# A Minibinder Against Phosphoenolpyruvate Guanylyltransferase

On phosphoenolpyruvate guanylyltransferase from Actinomycetota, the binder covered a helix bearing an exposed tryptophan, the adjoining loop and strand, and nearby helical surfaces rich in basic residues. All structures and binding effects described here came from computation rather than measurement.

Target sequence: MRTTAIIPVKRLGSAHTRLDAALEPAERFRLAEAMFLDTLHKLRRAKTIDDLIVVTSDQAVARHAGWMGHRVLRQERDGGHTQAAEAGALAAKGVGADRVAMLPIDCPLLDPEELDRHLGRTPRTLIVPDSAGTGTNALILNPPDAFAPAFGQDSCARHISRARSAGVSFSLERIDSLARDLDTPDDLAALRDALLLDPSPAQRTAKVLWELGAPTEPVVA

Starting binder, 67 residues: GSKILTDKFGEESLTVDEIVEEGAEMHEFDGFSVDQLIELSAKNWGNATAEVLQEIRERLEEEIAAR

Predicted starting complex, target first:
């Protein structure tokens, strides 16, 4: 069975706008870039992922993915996570994928070995909720077009409903390392604390968060 | 004037400068060796000649040593 990961990546300069009160635009850019790179490179270690399709309108993202040998679906503009995920799934089907894994870059604690344990146990469609149990942080579809994704608020219930309506065999599965997405200032603080204790899941992200918290120049009295 | 490399799909381009900068980060954060970075470049860039790959290797080694 061939599983293709679909990685939607919006323009890095437009990422995480809910963090405007906590981070300047350049800081948000650096954080989004670090999370993208950490996620992309650690997915190389996921044995259940046969290839990746990166869906993006960002030139730097596309160029890096191309260097790694990943397929890139370039978009003229950002159309949202659902649109990018669906476009990626159709491209994956077109090149022979049996299953797609729609994975986020804003869960930087993602553990590829944990992902492998879930994807390796079953070929079924998997709906992976967020920590609140109401949204969807990852969606694994078998076949790639089993139903149309509908990410966003309350999407877990929508995905369950669509799977049932389509007659698709599915599981609702919590994957702890995908439970917490970075969305709010509280999420940012929690991520900073976790990576201060152990930076190994996301070393670039940890370095960025550490630099954002450190003094950049001495205070002049 | 840095040389421009085009990926095997003919869609994306990187300069040698960009490859060296990003490659040094992949060495630091993701554990890539210089040999692995050269293998990636040779595999994934359709116009990477032996001369270009040697330039990338030398510059990667210099960049990594400077960090």
């Amino acid at each position: 069975m061939r599983t293709t990961a679909i990685i939607p990546v919006k323009r890095l300069g437009s990422a995480h706008t809910r963090l405007d009160a906590a981070l300047e635009p350049a800081e948000r850019f650096r954080l989004a870039e670090a999370m993208f790179l950490d996620t992309l490179h650690k997915l190389r270690r996921a044995k259940t992922i046969d290839d990746l399709i990166v869906v993006t309108s960002d030139q730097a993202v596309a160029r890096h993915a191309g260097w790694m040998g990943h397929r890139v679906l370039r978009q003229e503009r950002d159309g949202g996570h659902t649109q990018a995920a669906e476009a990626g799934a159709l491209a994956a089907k077109g090149v022979g994928a049996d299953r797609v894994a729609m994975l986020p870059i804003d869960c930087p604690l993602l553990d590829p070995e944990e992902l492998d344990r879930h994807l390796g146990r079953t070929p079924r469609t998997l709906i992976v909720p967020d920590s609140a149990g109401t949204g969807t942080n990852a969606l694994i579809l078998n076949p790639p077009d089993a139903f149309a994704p509908a990410f966003g608020q309350d999407s877990c219930a929508r995905h369950i409903s669509r799977a049932r309506s389509a007659g698709v065999s599915f599981s609702l599965e919590r994957i702890d390392s995908l439970a917490r997405d970075l969305d709010t200032p509280d999420d940012l603080a929690a991520l900073r604390d976790a990576l201060l204790l152990d930076p190994s899941p996301a070393q670039r992200t940890a370095k960025v968060l550490w630099e954002l918290g450190a003094p950049t120049e001495p205070v002049v009295a | 004037g840095s040389k421009i490399l085009t990926d095997k799909f003919g869609e994306e381009s990187l300069t040698v400068d960009e490859i060296v900068e990003e490659g040094a980060e992949m060495h630091e954060f993701d554990g890539f060796s210089v040999d692995q970075l050269i293998e990636l470049s040779a595999k994934n860039w359709g116009n990477a000649t032996a001369e270009v790959l040697q330039e990338i290797r030398e510059r990667l080694e210099e960049e990594i040593a400077a960090r």

The binder's first two helices gathered around target Trp67. One flank of the site presented target Arg63, Arg71 and Arg74, and the other Arg44, Arg204 and Lys207. Each variant carried substitutions in the binder and was compared with the current lead, initially the starting design.

## The first helix and its neighbors

The predicted outcome of Glu22Pro with Met26Leu was a large loss of binding. Glu22 had hydrogen-bonded to target His64, Met26 had rested against target His41 and Met68, and both had touched target Trp67. The variant could not be placed reliably, perhaps because proline disrupts a helix's backbone hydrogen bonding.

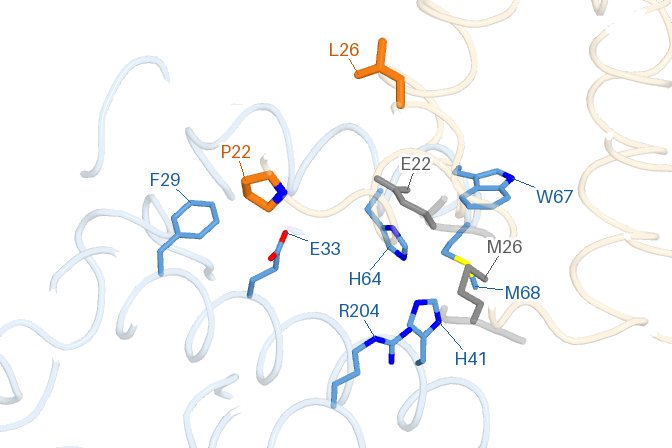
Glu22Pro and Met26Leu laid onto the earlier pose near target His64, Trp67 and Met68, with old side chains gray, new ones orange and target residues blue. Dashes in these pictures mark polar contacts in a single prediction; only those that persist from model to model count as bonds in the text.

As a result of Ile19Leu and Phe29Leu, predicted affinity fell sharply. Ile19 had leaned on target Trp67, while Phe29 had covered target Gln203, Arg204 and Lys207. No dependable pose emerged. Leucine preserves hydrophobicity, so altered shape or the missing aromatic ring may have mattered.

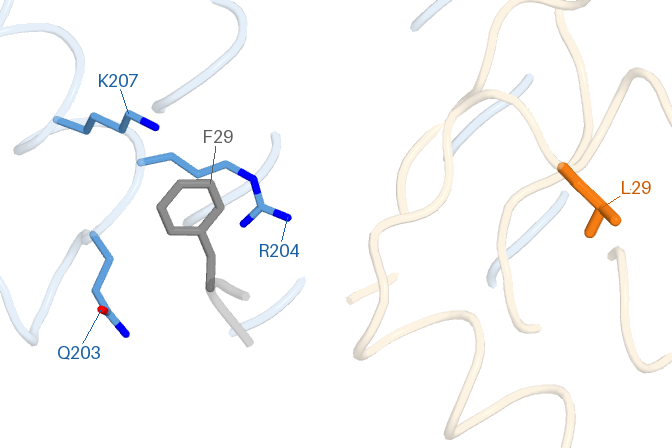
Phe29Leu laid onto the earlier pose beside target Gln203, Arg204 and Lys207.

For Asp7Arg, Glu18Asp and Phe29Asp, the prediction was much weaker binding. Asp7 had only grazed target Gly66, and Glu18 had formed a salt bridge with target Arg63. The binding mode became uncertain. Although aspartate complements the charges near position 29, it offers little surface for packing against long arginine and lysine side chains.

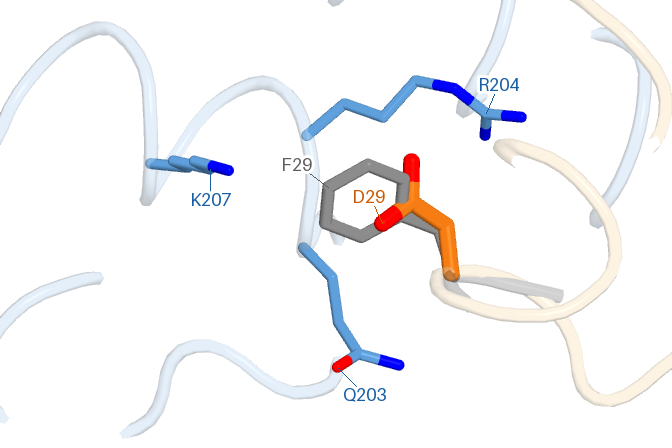
Phe29Asp laid onto the earlier pose beside target Gln203, Arg204 and Lys207.

Phe9Ile, Ile19His and Asn44Leu amounted to a severe downgrade in modelled binding, with no convincing complex. Phe9 had lain against target Arg71, and Ile19 against target Trp67. Asn44 had hydrogen-bonded to the backbone of that tryptophan, something a leucine side chain cannot do, though any of the three substitutions could have contributed.

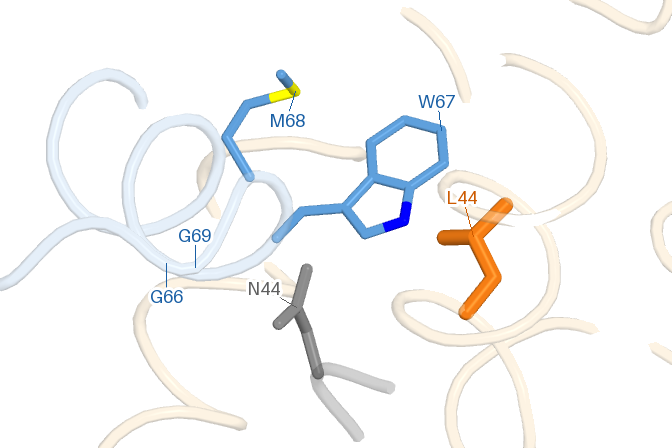
Asn44Leu laid onto the earlier pose beside target Gly66 through Gly69.

## Around the target's exposed tryptophan

Glu18Gln with Trp45Phe was predicted to bind better, and became the current lead. Gln18 gave up the salt bridge and only brushed target Arg63, while the smaller Phe45 still met target Trp67. Binder Asp30 gained a hydrogen bond to target His41, and binder Phe29 lost a backbone hydrogen bond to target Gln203. These exchanges did not clearly explain the gain.

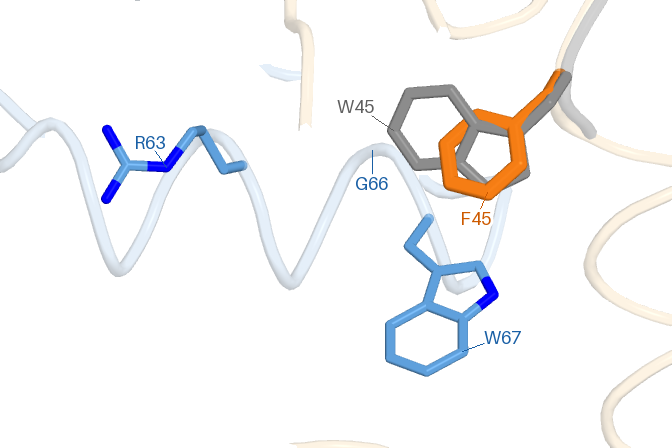
Trp45Phe beside target Arg63, Gly66 and Trp67.

Introducing Glu22Ile and Glu25Asn raised predicted binding again, and both were carried forward. Ile22 traded a hydrogen bond to target His64 for packing against both that residue and target Trp67, plausibly suiting two rings better than a carboxylate had. Asn25 hydrogen-bonded to target Arg204, which Glu25 had scarcely reached. Either could have supplied the benefit.

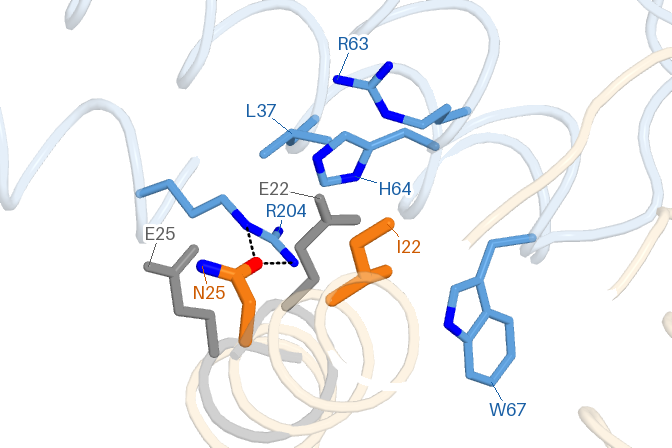
Glu22Ile and Glu25Asn with target His64, Trp67 and Arg204.

## The loops and the basic flanks

The computed outcome of Phe9Pro with Val16Ile was a steep loss of binding. Phe9 had packed against target His70 and Arg71, whereas Pro9 made no lasting contact, and position 16 stayed off the interface. Binder Asp7 and Lys8 also lost their contacts, suggesting that proline had reshaped the loop.

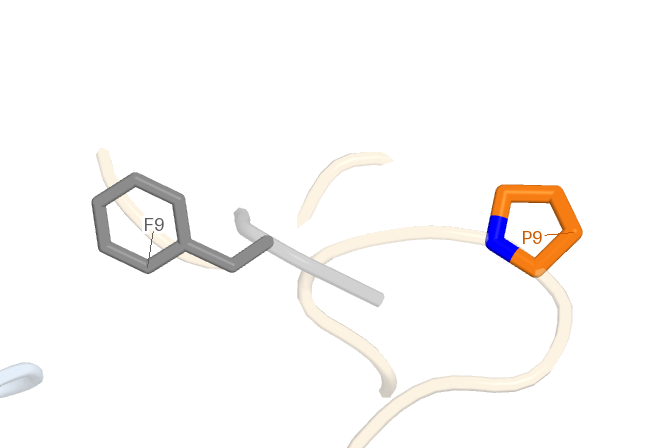
Phe9Pro, with the old binder laid onto the new pose and no target residue near enough to draw.

With Lys8Glu and Gln18Glu, much of the predicted affinity was lost. In the current lead, Lys8 lay against target Gly69 and Gln18 against target Arg63. The variant had no well-defined pose, so adding negative charge near a basic surface brought no automatic benefit.

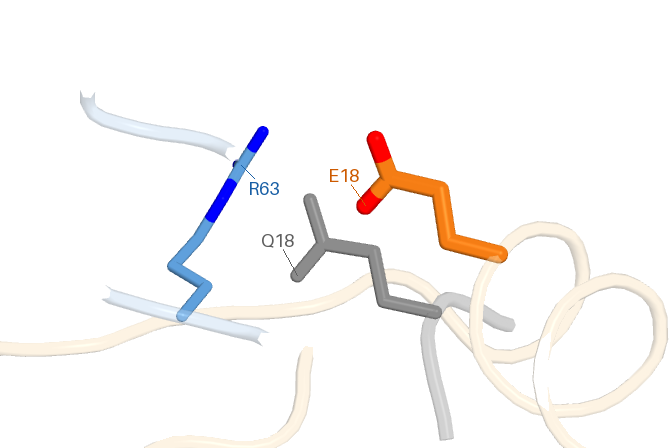
Gln18Glu beside target Arg63.

The forecast for Phe9Gln, Phe29Glu and Phe45Asp was greatly reduced binding. These rings had contacted, respectively, the target's His70 and Arg71, its patch around Arg204, and its Trp67. Making all three positions polar probably removed too much packing surface, and no credible arrangement remained.

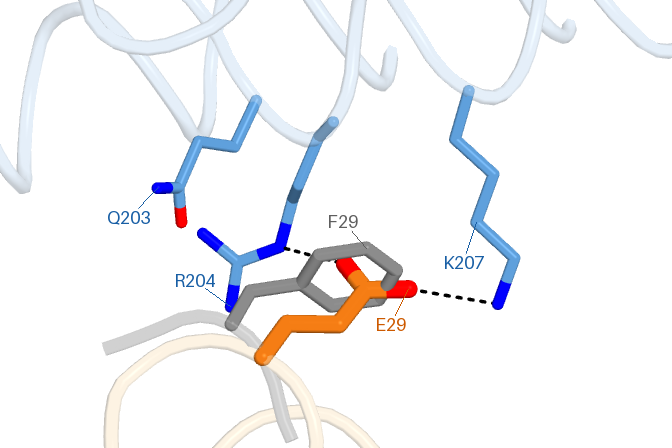
Phe29Glu beside target Gln203, Arg204 and Lys207.

Phe9Asn with Phe32Tyr was roughly neutral for predicted binding, and was not adopted. Asn9 lost the contacts with target His70 and Arg71, while Tyr32 kept its ring against target Arg44 and added a hydrogen bond to it. Binder Leu37 and Leu40 also gained contacts with target Trp67 and Met68. Gains may have offset losses, and Phe9 was evidently not indispensable.

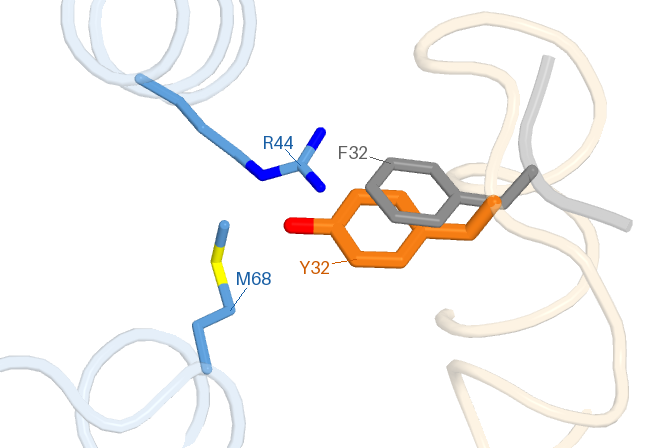
Phe32Tyr with target Arg44 and Met68.

## The second helix and the rim of the site

His27Ala, Ser41Val and Val52Asp were together predicted to bind better, and this variant became the current lead. Ser41 had been making only slight contact with target Trp67, but Val41 packed against it, and binder Leu37 joined in. Positions 27 and 52 had no steady target contact before or after. Fuller nonpolar coverage of the indole ring was the likeliest explanation, although valine was never tested alone.

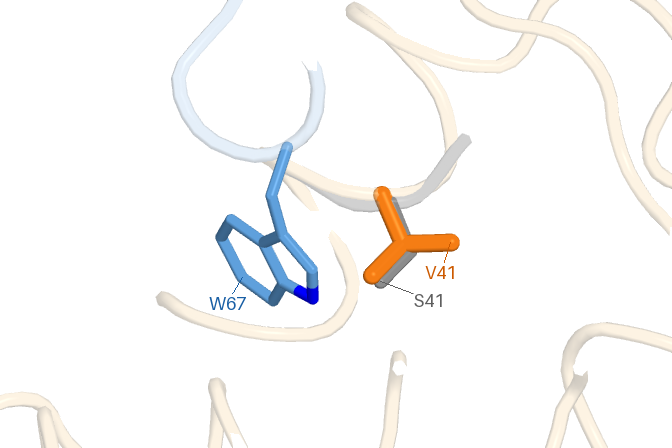
Ser41Val beside target Trp67.

Introducing Lys8Ala and Leu14Tyr lowered predicted binding. Tyr14 retained leucine's packing against target Arg63 and Trp67 and added hydrogen bonds to their backbones. However, Ala8 no longer reached target Gly69, and binder Phe9 and Glu12 lost contact with target His70 and Gly66. A looser loop may have outweighed the new bonds.

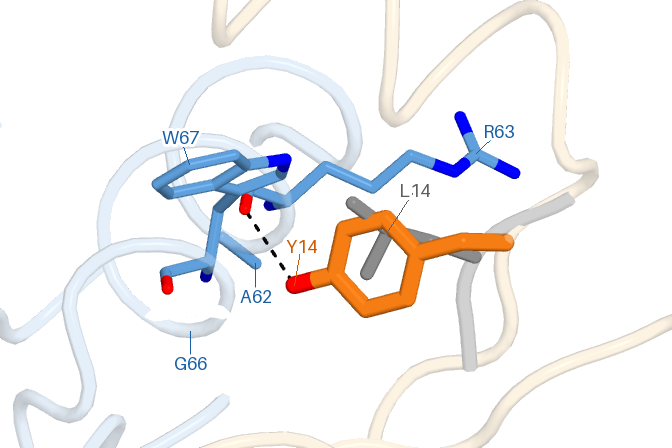
Leu14Tyr with target Ala62, Arg63, Gly66 and Trp67.

The modelled outcome of Phe29Leu, Phe32His and Asn44Met was a large loss of binding, without a trustworthy pose. The substitutions removed the ring beside target Arg204 and put a more polar one at the position facing target Arg44. Methionine also could not reproduce the hydrogen bonds from Asn44 to the backbone of target Trp67 and Met68.

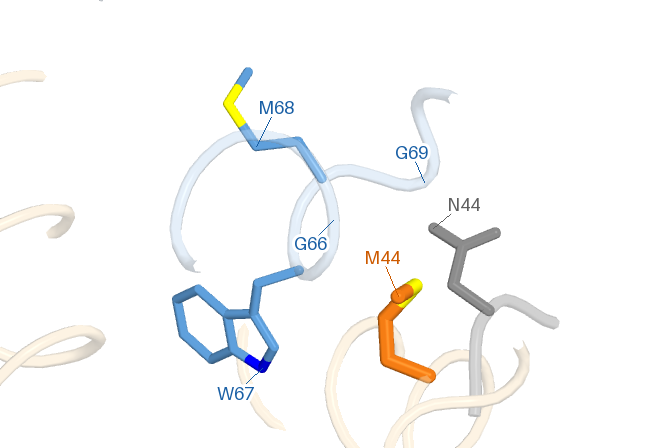
Asn44Met beside target Gly66 through Gly69.

As a result of Phe9Gln, Gln18Glu and Phe45Met, expected affinity dropped heavily. Glu18 restored the salt bridge to target Arg63, and Met45 still touched target Trp67. Gln9, however, only skimmed target Arg71, and binder Asp7, Lys8 and Glu12 shed contacts. Similar loop losses had been tolerated in the Asn9 variant, so they were probably not the whole explanation.

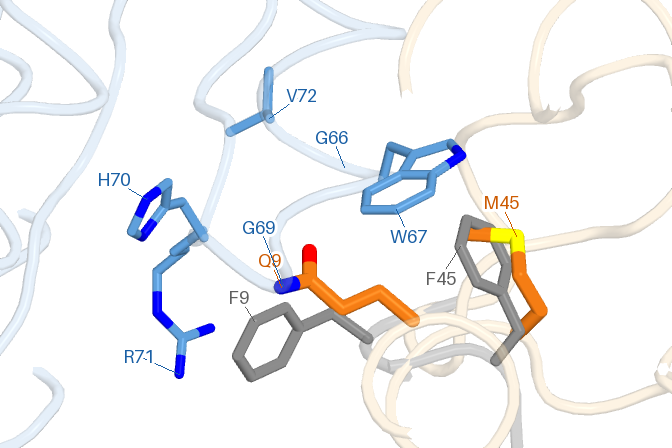
Phe9Gln and Phe45Met with target Trp67, His70 and Arg71.

## The middle of the first helix

For Ile22Val with Gly23Trp, the prediction was far weaker binding. Val22 kept contact with target Trp67 but not His64, and Trp23 pressed on the tryptophan that glycine had hardly touched. The binder shifted, gaining salt bridges to target Arg63 and Arg74 while losing contacts from its residues 7 to 9. The bulky ring may have forced this movement.

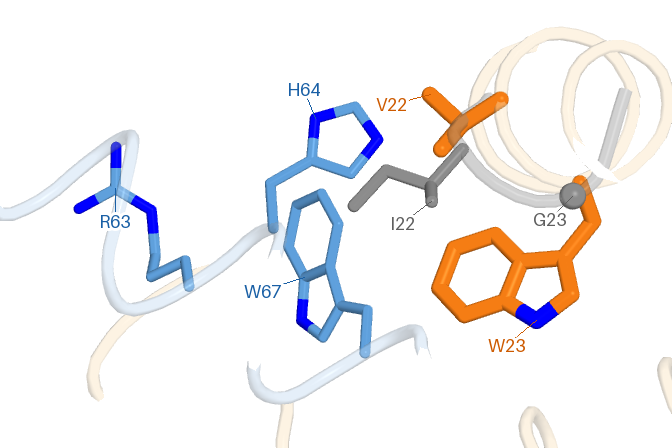
Ile22Val and Gly23Trp with target Arg63, His64 and Trp67.

Glu11Leu, Ile22Tyr and Gly23Ala amounted to a major downgrade in computed binding, and the pose was left unresolved. Glu11 had been at the fringe, near target Val72. The other two substitutions added bulk beside target His64 and Trp67, where crowding was a plausible cause.

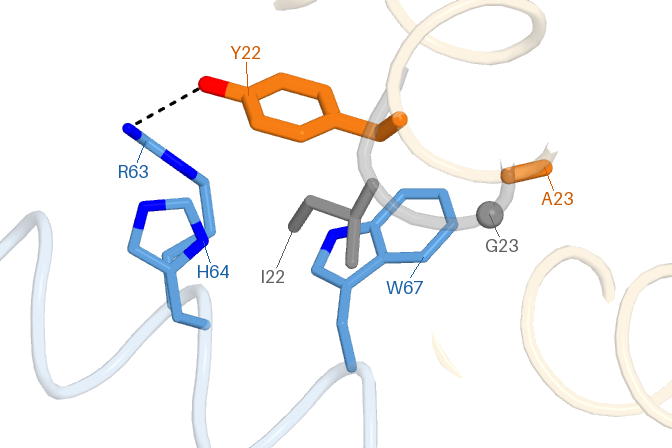
Ile22Tyr and Gly23Ala with target Arg63, His64 and Trp67.

Ile22Val with Met26Gln was predicted to bind far worse. Val22 still touched target His64 and Trp67, Gln26 added a hydrogen bond to the tryptophan while preserving methionine's contact with it, and binder Glu11 gained a salt bridge to target Arg71. The contacts did not account for the decline, though both substitutions reduced nonpolar surface.

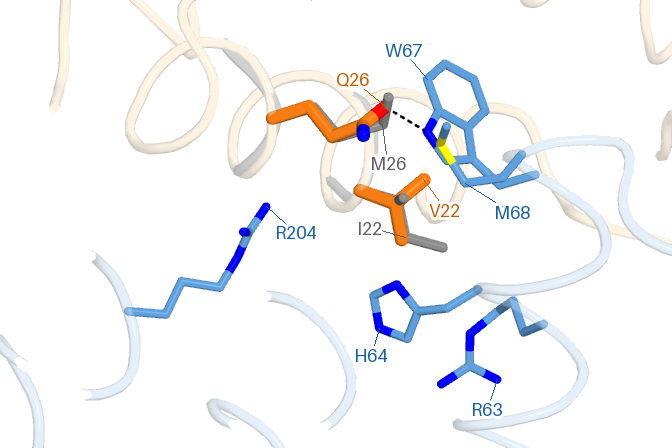
Ile22Val and Met26Gln with target His64, Trp67, Met68 and Arg204.

## The interface as a whole

The best design carried Glu18Gln, Glu22Ile, Glu25Asn, His27Ala, Ser41Val, Trp45Phe and Val52Asp. It had a confidently modelled interface and was predicted to bind far better than the starting design.

Final binder: GSKILTDKFGEESLTVDQIVEIGANMAEFDGFSVDQLIELVAKNFGNATAEDLQEIRERLEEEIAAR

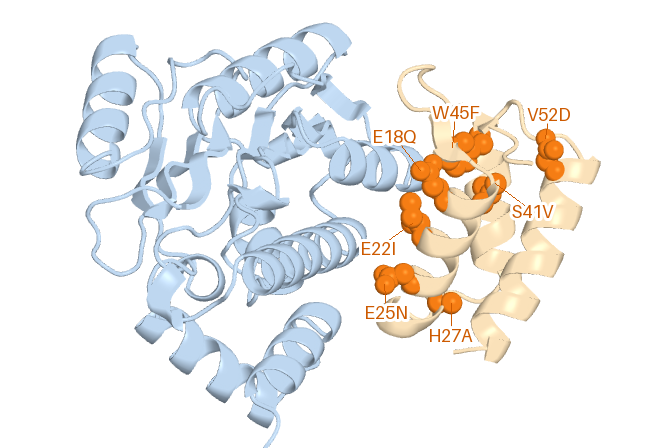
The final complex, with the target pale blue, the binder pale orange and side chains differing from the start as orange spheres.

Above all, the predictions favored a close nonpolar enclosure of target Trp67, supplied by binder Leu14, Ile19, Ile22, Met26, Leu37, Leu40, Val41 and Phe45. Beside it, they favored Asn44, whose amide bonded to the target's backbone, and glycine at binder position 23.

On the flanks, the favored design placed binder Phe29 against target Gln203, Arg204 and Lys207, neutral Gln18 beside target Arg63, and Asn25 beside target Arg204. Its salt bridges joined binder Glu12, Glu28 and Asp30 to target Arg74, Lys207 and Arg204, respectively. Phenylalanine at binder positions 9 and 32 packed against target Arg71 and Arg44, although an asparagine and tyrosine pair served about as well.

The predictions disfavored variants that introduced proline at interface positions, added bulk at binder position 23, or replaced binder Ile19, Phe29, Asn44 or, once installed, Ile22. Because substitutions always came in groups, these preferences remained inferences. Extra hydrogen bonds and salt bridges did not by themselves ensure better predicted binding, so the safer course was to preserve the packing around the target's tryptophan.